# Shaping a helical minibinder against an archaeal UPF0201 protein

A phenylalanine sits in a loop of the UPF0201 protein E6H16_10475, from a Candidatus Bathyarchaeota archaeon, offering an aromatic surface beside a helix rich in arginines. A 67-residue minibinder of three helices was modelled against this site. Every structure and binding outcome described here came from computation rather than experiment.

Target sequence: MTDSGSDNILVEAVVEVRPSEDIEKVKTALSKVITGPIDIVETGQNRFNLRMRSNQRSSLDKLKMIIQRDRIRTAARAVLNRHIEGETLEVYLNKQVAYAGHVSFSQPEGESPLGPIRLVIRSSNLNNVVNWLTSGS

Starting binder: MSGEERFKRIFRKILTNGNVDWDEFDEAIEEFEREVEGGDEEKIRRVFRELQKEALELLERRRRRRR

The predicted pose of the binder on its target:
């Protein structure tokens, strides 16, 4: 029992830049909810993903702040908990709502024409991470 | 139609259809922000909070149906 909550976390956020989209808007959207360096990953000819990876819980500080400020803690906790599978939590955020500085949990890929932000959190203690994300006042 | 009403309509389209055109989204939010005179940011937050609650309720209903 040595989990400190900040030592064994891996966070990955990925969002597609569709050909019709302004890459700077999609970068902005990702940056509103996650903190860290953003890589551009070519996935095919003229197709790109923006990817952020972090081993710091603080990469989620903006997401935590939005959940607290907008007073959606209880509903967000329920959604996050239901998407835990083993040591992996996978949820999807609407990229246009994120661009506006807010959070809307969206459908998995295939139901959004422009594609969502895919957020994956891995930890040996996801209950602690979710409680932290949805805590406070 | 006011900018707030137009923005709510656009946001609700996002909740049901996933996305709107980026230019349409940008215009709607810029118009709403212009209508909120001189830093009445609390009104903007209240509107987004209302829409976010609607979004979370809709997501919960859709998850139950897909089980």
């Amino acid at each position: 029992m040595t989990d400190s909550g900040s030592d064994n976390i891996l966070v990955e956020a990925v969002v597609e830049v569709r050909p019709s989209e302004d890459i700077e808007k999609v970068k902005t959207a990702l940056s509103k909810v996650i903190t860290g360096p953003i890589d551009i990953v070519e996935t095919g000819q003229n197709r790109f993903n923006l990817r952020m990876r972090s081993n710091q819980r603080s990469s989620l500080d903006k997401l935590k702040m939005i959940i607290q400020r907008d007073r959606i803690r209880t509903a967000a906790r329920a959604v996050l908990n239901r998407h835990i599978e083993g040591e992996t939590l996978e949820v999807y955020l609407n990229k246009q709502v994120a661009y506006a500085g807010h959070v809307s949990f969206s459908q998995p890929e295939g139901e959004s024409p422009l594609g969502p932000i895919r957020l994956v959190i891995r930890s040996s203690n996801l209950n602690n991470v979710v409680n932290w994300l949805t805590s406070g006042s | 139609m006011s900018g707030e009403e137009r923005f709510k309509r656009i946001f609700r389209k996002i909740l049901t259809n996933g996305n709107v055109d980026w230019d349409e989204f940008d215009e709607a939010i810029e118009e709403f922000e212009r209508e909120v005179e001189g830093g009445d940011e609390e009104k903007i937050r209240r509107v987004f909070r209302e829409l976010q609650k609607e979004a979370l309720e809709l997501l919960e209903r859709r998850r139950r149906r897909r089980r």

In each round, a script made substitutions in the parent, the best design up to that point.

## Round 1: N17H/Q52R/E60W

Binder Asn17, in helix 1, grazed target Glu111 and Pro113. In helix 3, Gln52 hydrogen-bonded to target Asp70 and the Val103 backbone, while Glu60 formed a salt bridge with target Arg82.

The variant was predicted to underperform the parent and was set aside. It could not be placed reliably on the target, so its contacts were unknown. Losing the salt bridge or accommodating larger side chains may have been costly.

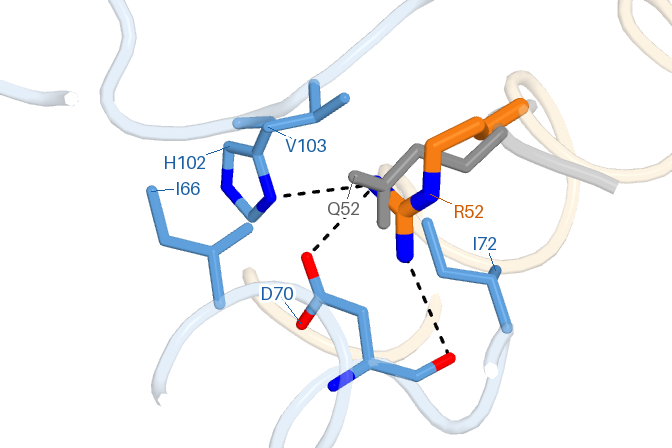
Q52R is shown near target Asp70, Ile72 and Val103, with the old side chain gray, the new one orange and target residues blue. Only one of the repeated predictions is pictured each time, with dashes for its possible hydrogen bonds; the text counts only contacts that most of the models share.

## Round 2: L59Y

Binder Leu59, in helix 3, rested against target Phe105.

The L59Y variant was predicted to bind better and became the parent. Tyrosine kept that contact, extended to target Val79 and Ser106, and hydrogen-bonded to His83. A broad ring with a polar tip probably suited this partly hydrophobic, partly polar patch.

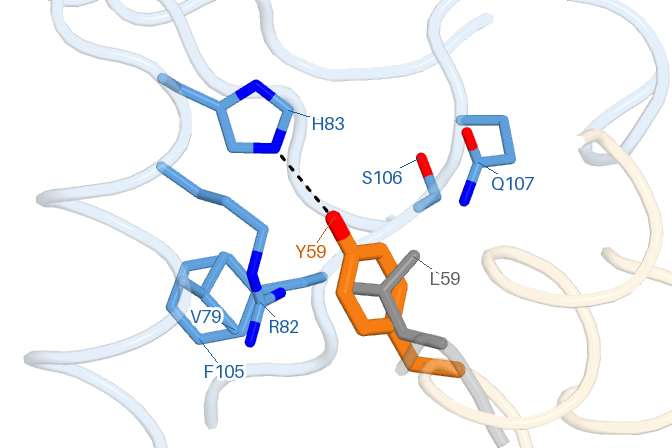
L59Y is shown with target Val79, His83, Phe105 and Ser106.

## Round 3: N19D/I29S/E60Y

Binder Asn19, in the loop after helix 1, hydrogen-bonded to target Gln96, Ser112 and the Leu114 backbone. Ile29, in helix 2, lay against target Tyr99 and Ala100, and Glu60 paired with Arg82.

With these substitutions in place, predicted binding fell, and the parent stayed. Asp19 lost target Gln96, Ser29 made no lasting contact, and Tyr60 touched Arg82 without a complementary charge. Any of these losses could have contributed.

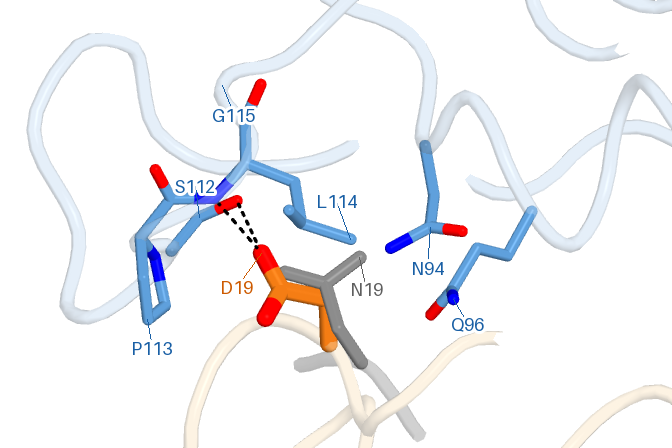
N19D is shown with target Gln96, Ser112, Pro113 and Leu114.

## Round 4: D21E/W22Q/Q52N

Binder loop residue Asp21 only brushed target Gln96, whereas Trp22, in helix 2, touched target Glu21, Lys25, Lys95, Gln96 and Tyr99, hydrogen-bonding to the glutamate. Gln52 contacted target Ile72 and the Val103 backbone.

This set was predicted to underperform the parent by a wide margin and was dropped. No dependable complex emerged. Removing the extensively packed indole was a plausible cause, though it was never tested alone.

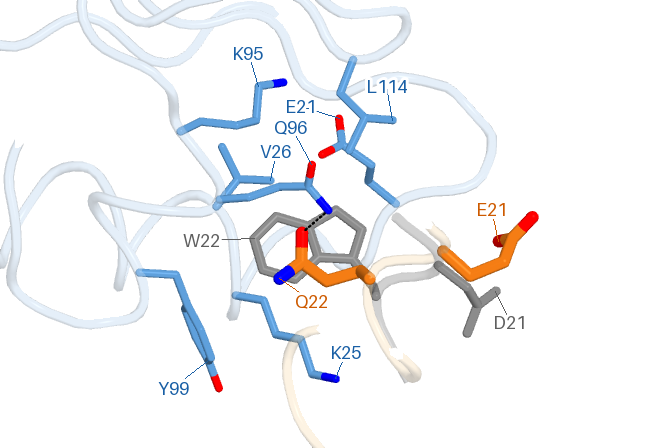
W22Q and D21E are shown with target Glu21, Lys25, Gln96 and Tyr99.

## Round 5: Y59R/E60F/R62W

Along binder helix 3, Tyr59 covered the patch around target Phe105, while Glu60 and Arg62 formed salt bridges with target Arg82 and Glu111, respectively.

The variant was expected to bind far worse and was discarded. Arg59 hydrogen-bonded to the target Phe105 backbone but left Val79 and His83. Phe60 lay against target Arg82, and Trp62 scarcely reached Glu111. The new contacts apparently could not replace the tyrosine ring and both charge pairs.

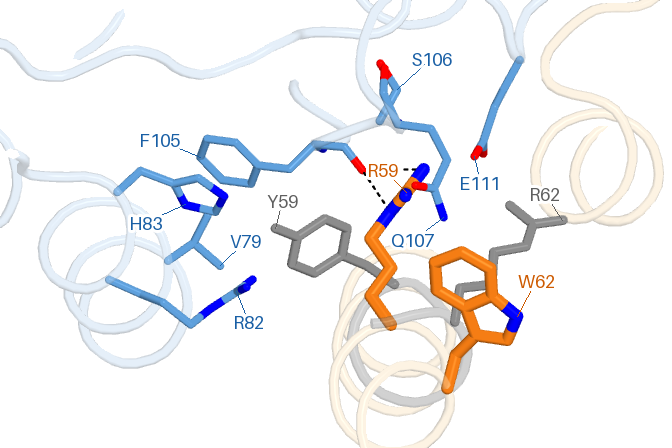
Y59R and R62W are shown with target His83, Phe105, Gln107 and Glu111.

## Round 6: F48W

Binder Phe48, in helix 3, packed against target Ala100 and His102.

With F48W in place, predicted binding stayed about level, and the parent was retained. Tryptophan kept both contacts and added a hydrogen bond to His102. However, binder Gly18 and Asn19 lost hydrogen bonds to target Asn94 and Gln96, perhaps offsetting the gain.

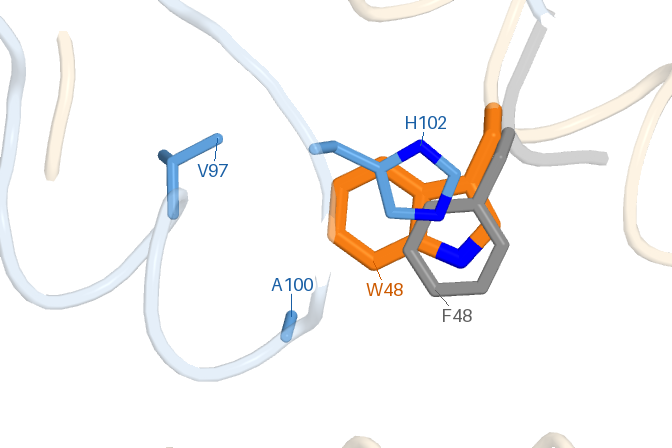
F48W is shown with target Val97, Ala100 and His102.

## Round 7: Y59H

Binder Tyr59 contacted target Val79, Phe105 and Ser106 and hydrogen-bonded to His83.

The variant was predicted to underperform the parent and was not kept. Histidine merely skimmed target Phe105, Ser106 and Gln107. Aromatic character alone seemed insufficient, and the smaller, more polar ring probably lacked the reach to span the patch.

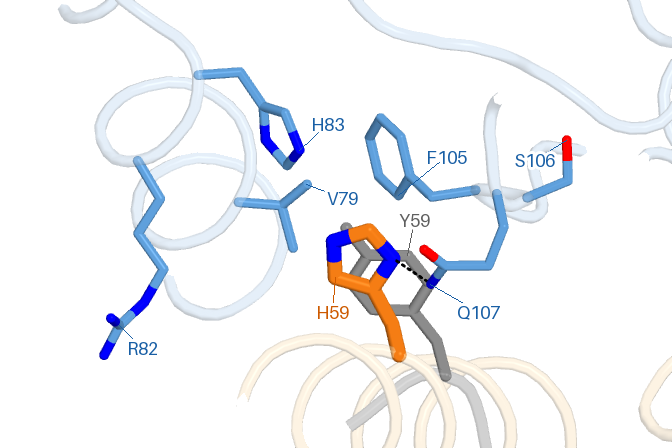
Y59H is shown with target Val79, His83 and Phe105.

## Round 8: E41P/Q52A/R63E

In binder helix 3, Glu41 had no persistent target contact, and Gln52 touched target Ile72 and the Val103 backbone. Arg63 lay against target Arg82, bringing two positive charges together.

The variant was predicted to bind far better and became the parent. Glu63 formed a salt bridge with target Arg82 and hydrogen bonds to His83 and Gln107. Ala52 rested on target Asp70, while Pro41 stayed outside the interface. Turning repulsion into attraction was the most evident explanation, although the three substitutions were not separated.

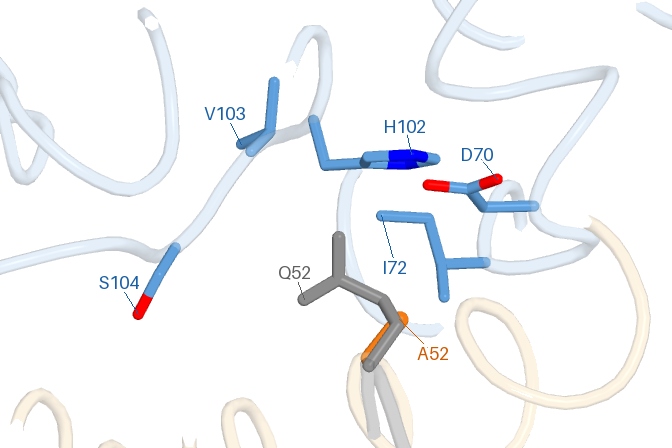
Q52A is shown with target Asp70, Ile72 and Val103.

## Round 9: R45I/Y59N/R66N

In binder helix 3, Arg45 grazed target Arg69, Tyr59 occupied the Phe105 patch, and Arg66 hydrogen-bonded to Gln107.

With these substitutions in place, predicted binding fell sharply, so they were dropped. Ile45 found target His102, but neither asparagine held a contact, and the binder shifted position. Shortening two side chains had probably loosened that end of the helix.

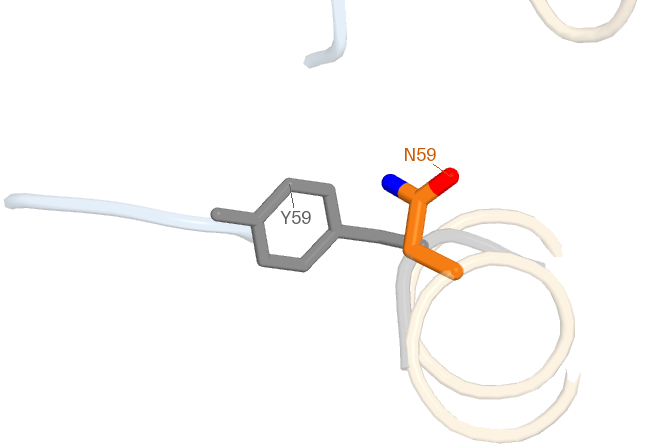
Y59N is shown with the old binder overlaid on the new pose, with no target residue near enough to draw.

## Round 10: V20D

Binder loop residue Val20 hydrogen-bonded through its backbone to target Gln96.

V20D was predicted to underperform the parent greatly and was discarded. Asp20 touched target Leu114, but the backbone bond disappeared, as did that from binder Gly18 to target Asn94. A charged side chain may have disturbed the loop shape that positioned these bonds.

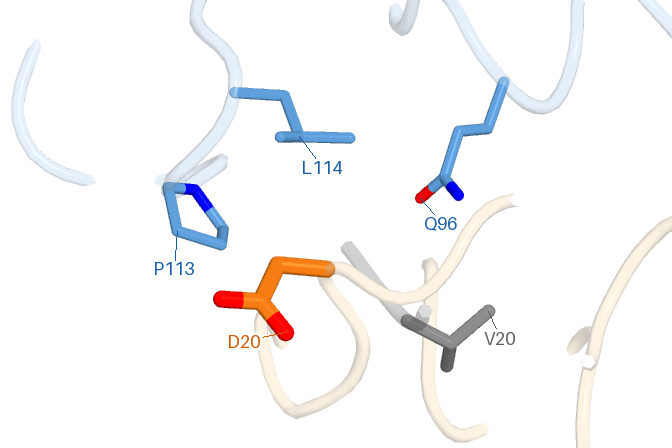
V20D is shown with target Gln96, Pro113 and Leu114.

## Round 11: I14L/V20I/R45Q

Binder Ile14, in helix 1, lightly touched target Asn94, Gln96 and Val97. Val20 made its backbone bond to Gln96, and Arg45 brushed target Arg69.

The variant was expected to bind far worse, leaving the parent unchanged. Leu14 packed against target Gln96 and Val97, Ile20 kept the backbone bond, and Gln45 met Arg69. Binder Gly18 again lost its bond to target Asn94, but the contacts did little to explain so large a decline.

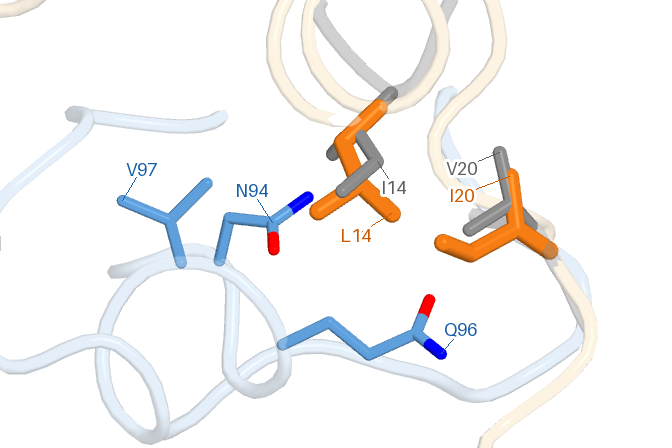
I14L and V20I are shown with target Asn94, Gln96 and Val97.

## Round 12: I29F

Binder Ile29 leaned on target Tyr99 in this parent.

With I29F in place, predicted binding fell steeply, and the substitution was dropped. Phenylalanine touched target Ala100 instead, while binder Gly18 and Asn19 lost contacts with target Asn94 and Leu114. The bulky, rigid ring may have altered how the binder sat.

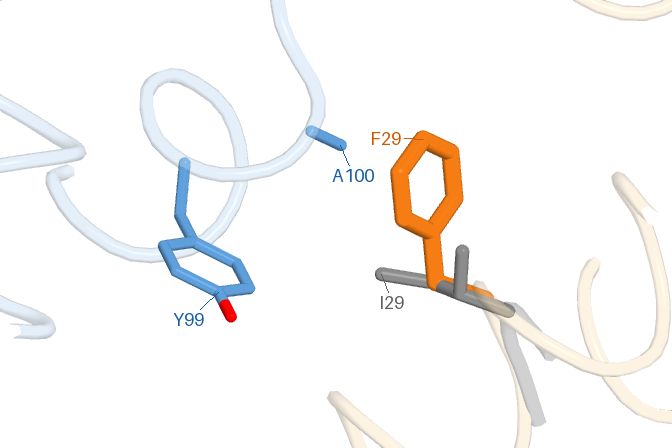
I29F is shown with target Tyr99 and Ala100.

## Round 13: I14L/N17S/F48W

Binder Ile14 skimmed target Asn94, Gln96 and Val97, Asn17 grazed Glu111 and Pro113, and Phe48 packed against His102.

This set was predicted to outperform the parent and replaced it. Leu14 settled against target Gln96 and Val97, Trp48 covered Ala100 and His102, and Ser17 remained peripheral. Fuller packing may have helped, but context evidently mattered: F48W alone had been neutral in an earlier parent, and I14L had appeared in a much poorer variant.

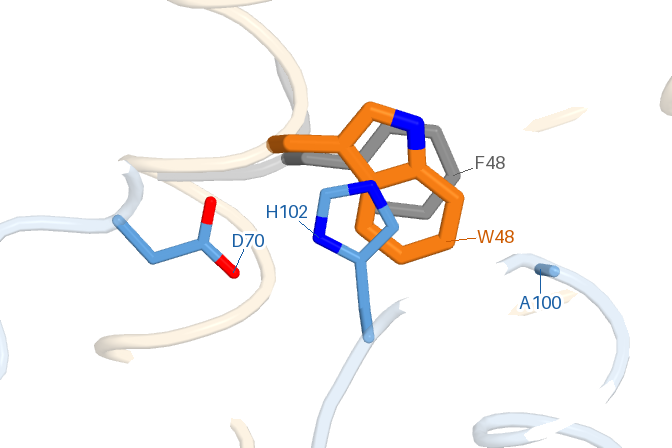
F48W is shown with target Asp70, Ala100 and His102.

## Round 14: V20Q/W48S/R49W

Binder Val20 bonded to target Gln96, and Trp48 covered Ala100 and His102. Arg49, in helix 3, hydrogen-bonded to the target Arg69 backbone and lay against Asp70 and the like-charged Arg71.

The variant was predicted to bind far worse and was set aside. Its placement was too uncertain to assign contacts. Removing an aromatic surface, changing the loop and replacing a hydrogen-bonding arginine were all possible causes.

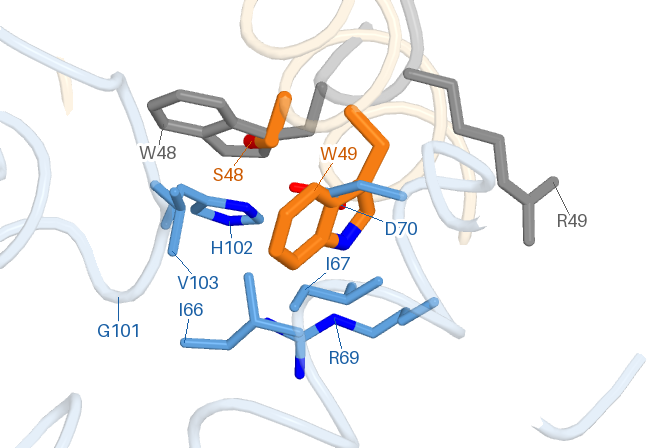
R49W and W48S are overlaid on the earlier design's pose near target Arg69, Asp70 and His102.

## Round 15: F11V/D21F/R62H

Binder Phe11, in helix 1, rested on target Val97, Asp21 brushed Gln96, and Arg62 paired with Glu111.

With these substitutions in place, predicted binding fell, and the parent stood. Val11 lost contact, Phe21 added little, and His62 only grazed target Gln107 and Glu111. Giving up both hydrophobic packing and a salt bridge probably accounted for the decline.

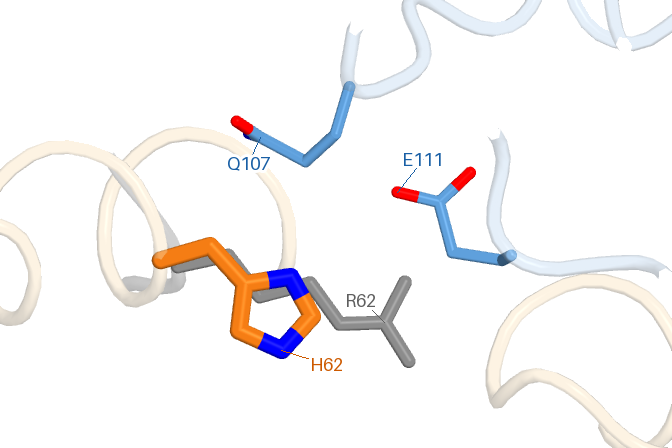
R62H is shown with target Gln107 and Glu111.

## Round 16: I29L/E30K/A55S

Binder Ile29 touched target Tyr99 and Ala100, while neighbouring Glu30 had no stable target contact. Ala55, in helix 3, just reached target Ser104.

The variant was predicted to outperform the parent and was carried forward. Leu29 preserved both contacts, Lys30 stayed clear of the target, and Ser55 hydrogen-bonded to Ser104. Adding a hydroxyl with little extra bulk may have helped, though its contribution was not isolated.

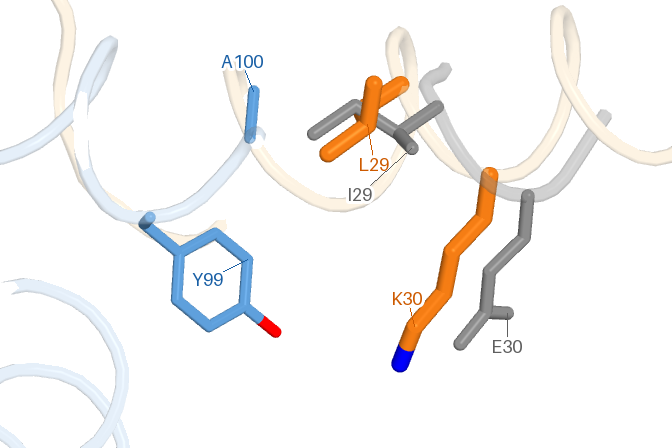
I29L and E30K are shown with target Tyr99 and Ala100.

## The resulting design

The best design combined the substitutions from rounds 2, 8, 13 and 16. Its interface was modelled with confidence, and it was predicted to bind far better than the starting design.

Final binder: MSGEERFKRIFRKLLTSGNVDWDEFDEALKEFEREVEGGDPEKIRRVWRELAKESLELYERRERRRR

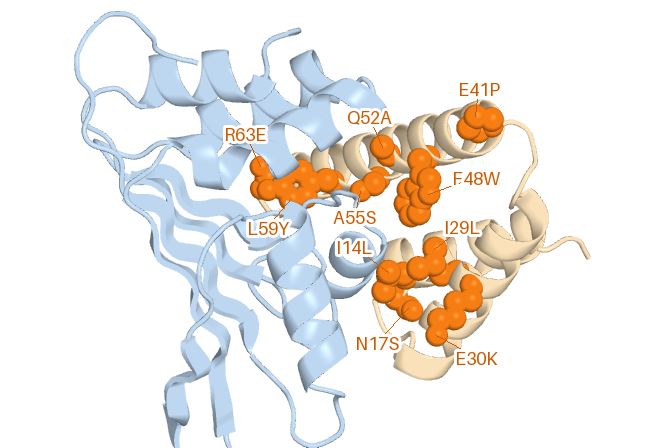
The whole final complex is shown with the target pale blue, the binder pale orange and side chains that differ from the start as orange spheres.

## What the predictions favored

The clearest preference was for tyrosine at binder position 59, spanning target Val79, Phe105 and His83. Leucine and histidine did less well there. Nearby, the predictions favored complementary charges, with binder Glu60 and Glu63 facing target Arg82 and binder Arg62 facing target Glu111, although these positions changed only within sets.

Around target Gln96 to His102, the favored designs kept aromatic side chains at binder positions 11, 22, 25 and 48, and leucine or isoleucine at 29. They retained Val20 with its backbone bond to target Gln96. Small residues at binder positions 52 and 55 also accompanied predicted gains.

The predictions argued against aspartate at binder position 20 and phenylalanine at 29. More tentatively, they disfavored shrinking the aromatic anchors, trading salt bridges for bulky rings, and placing a positive charge against target Arg82.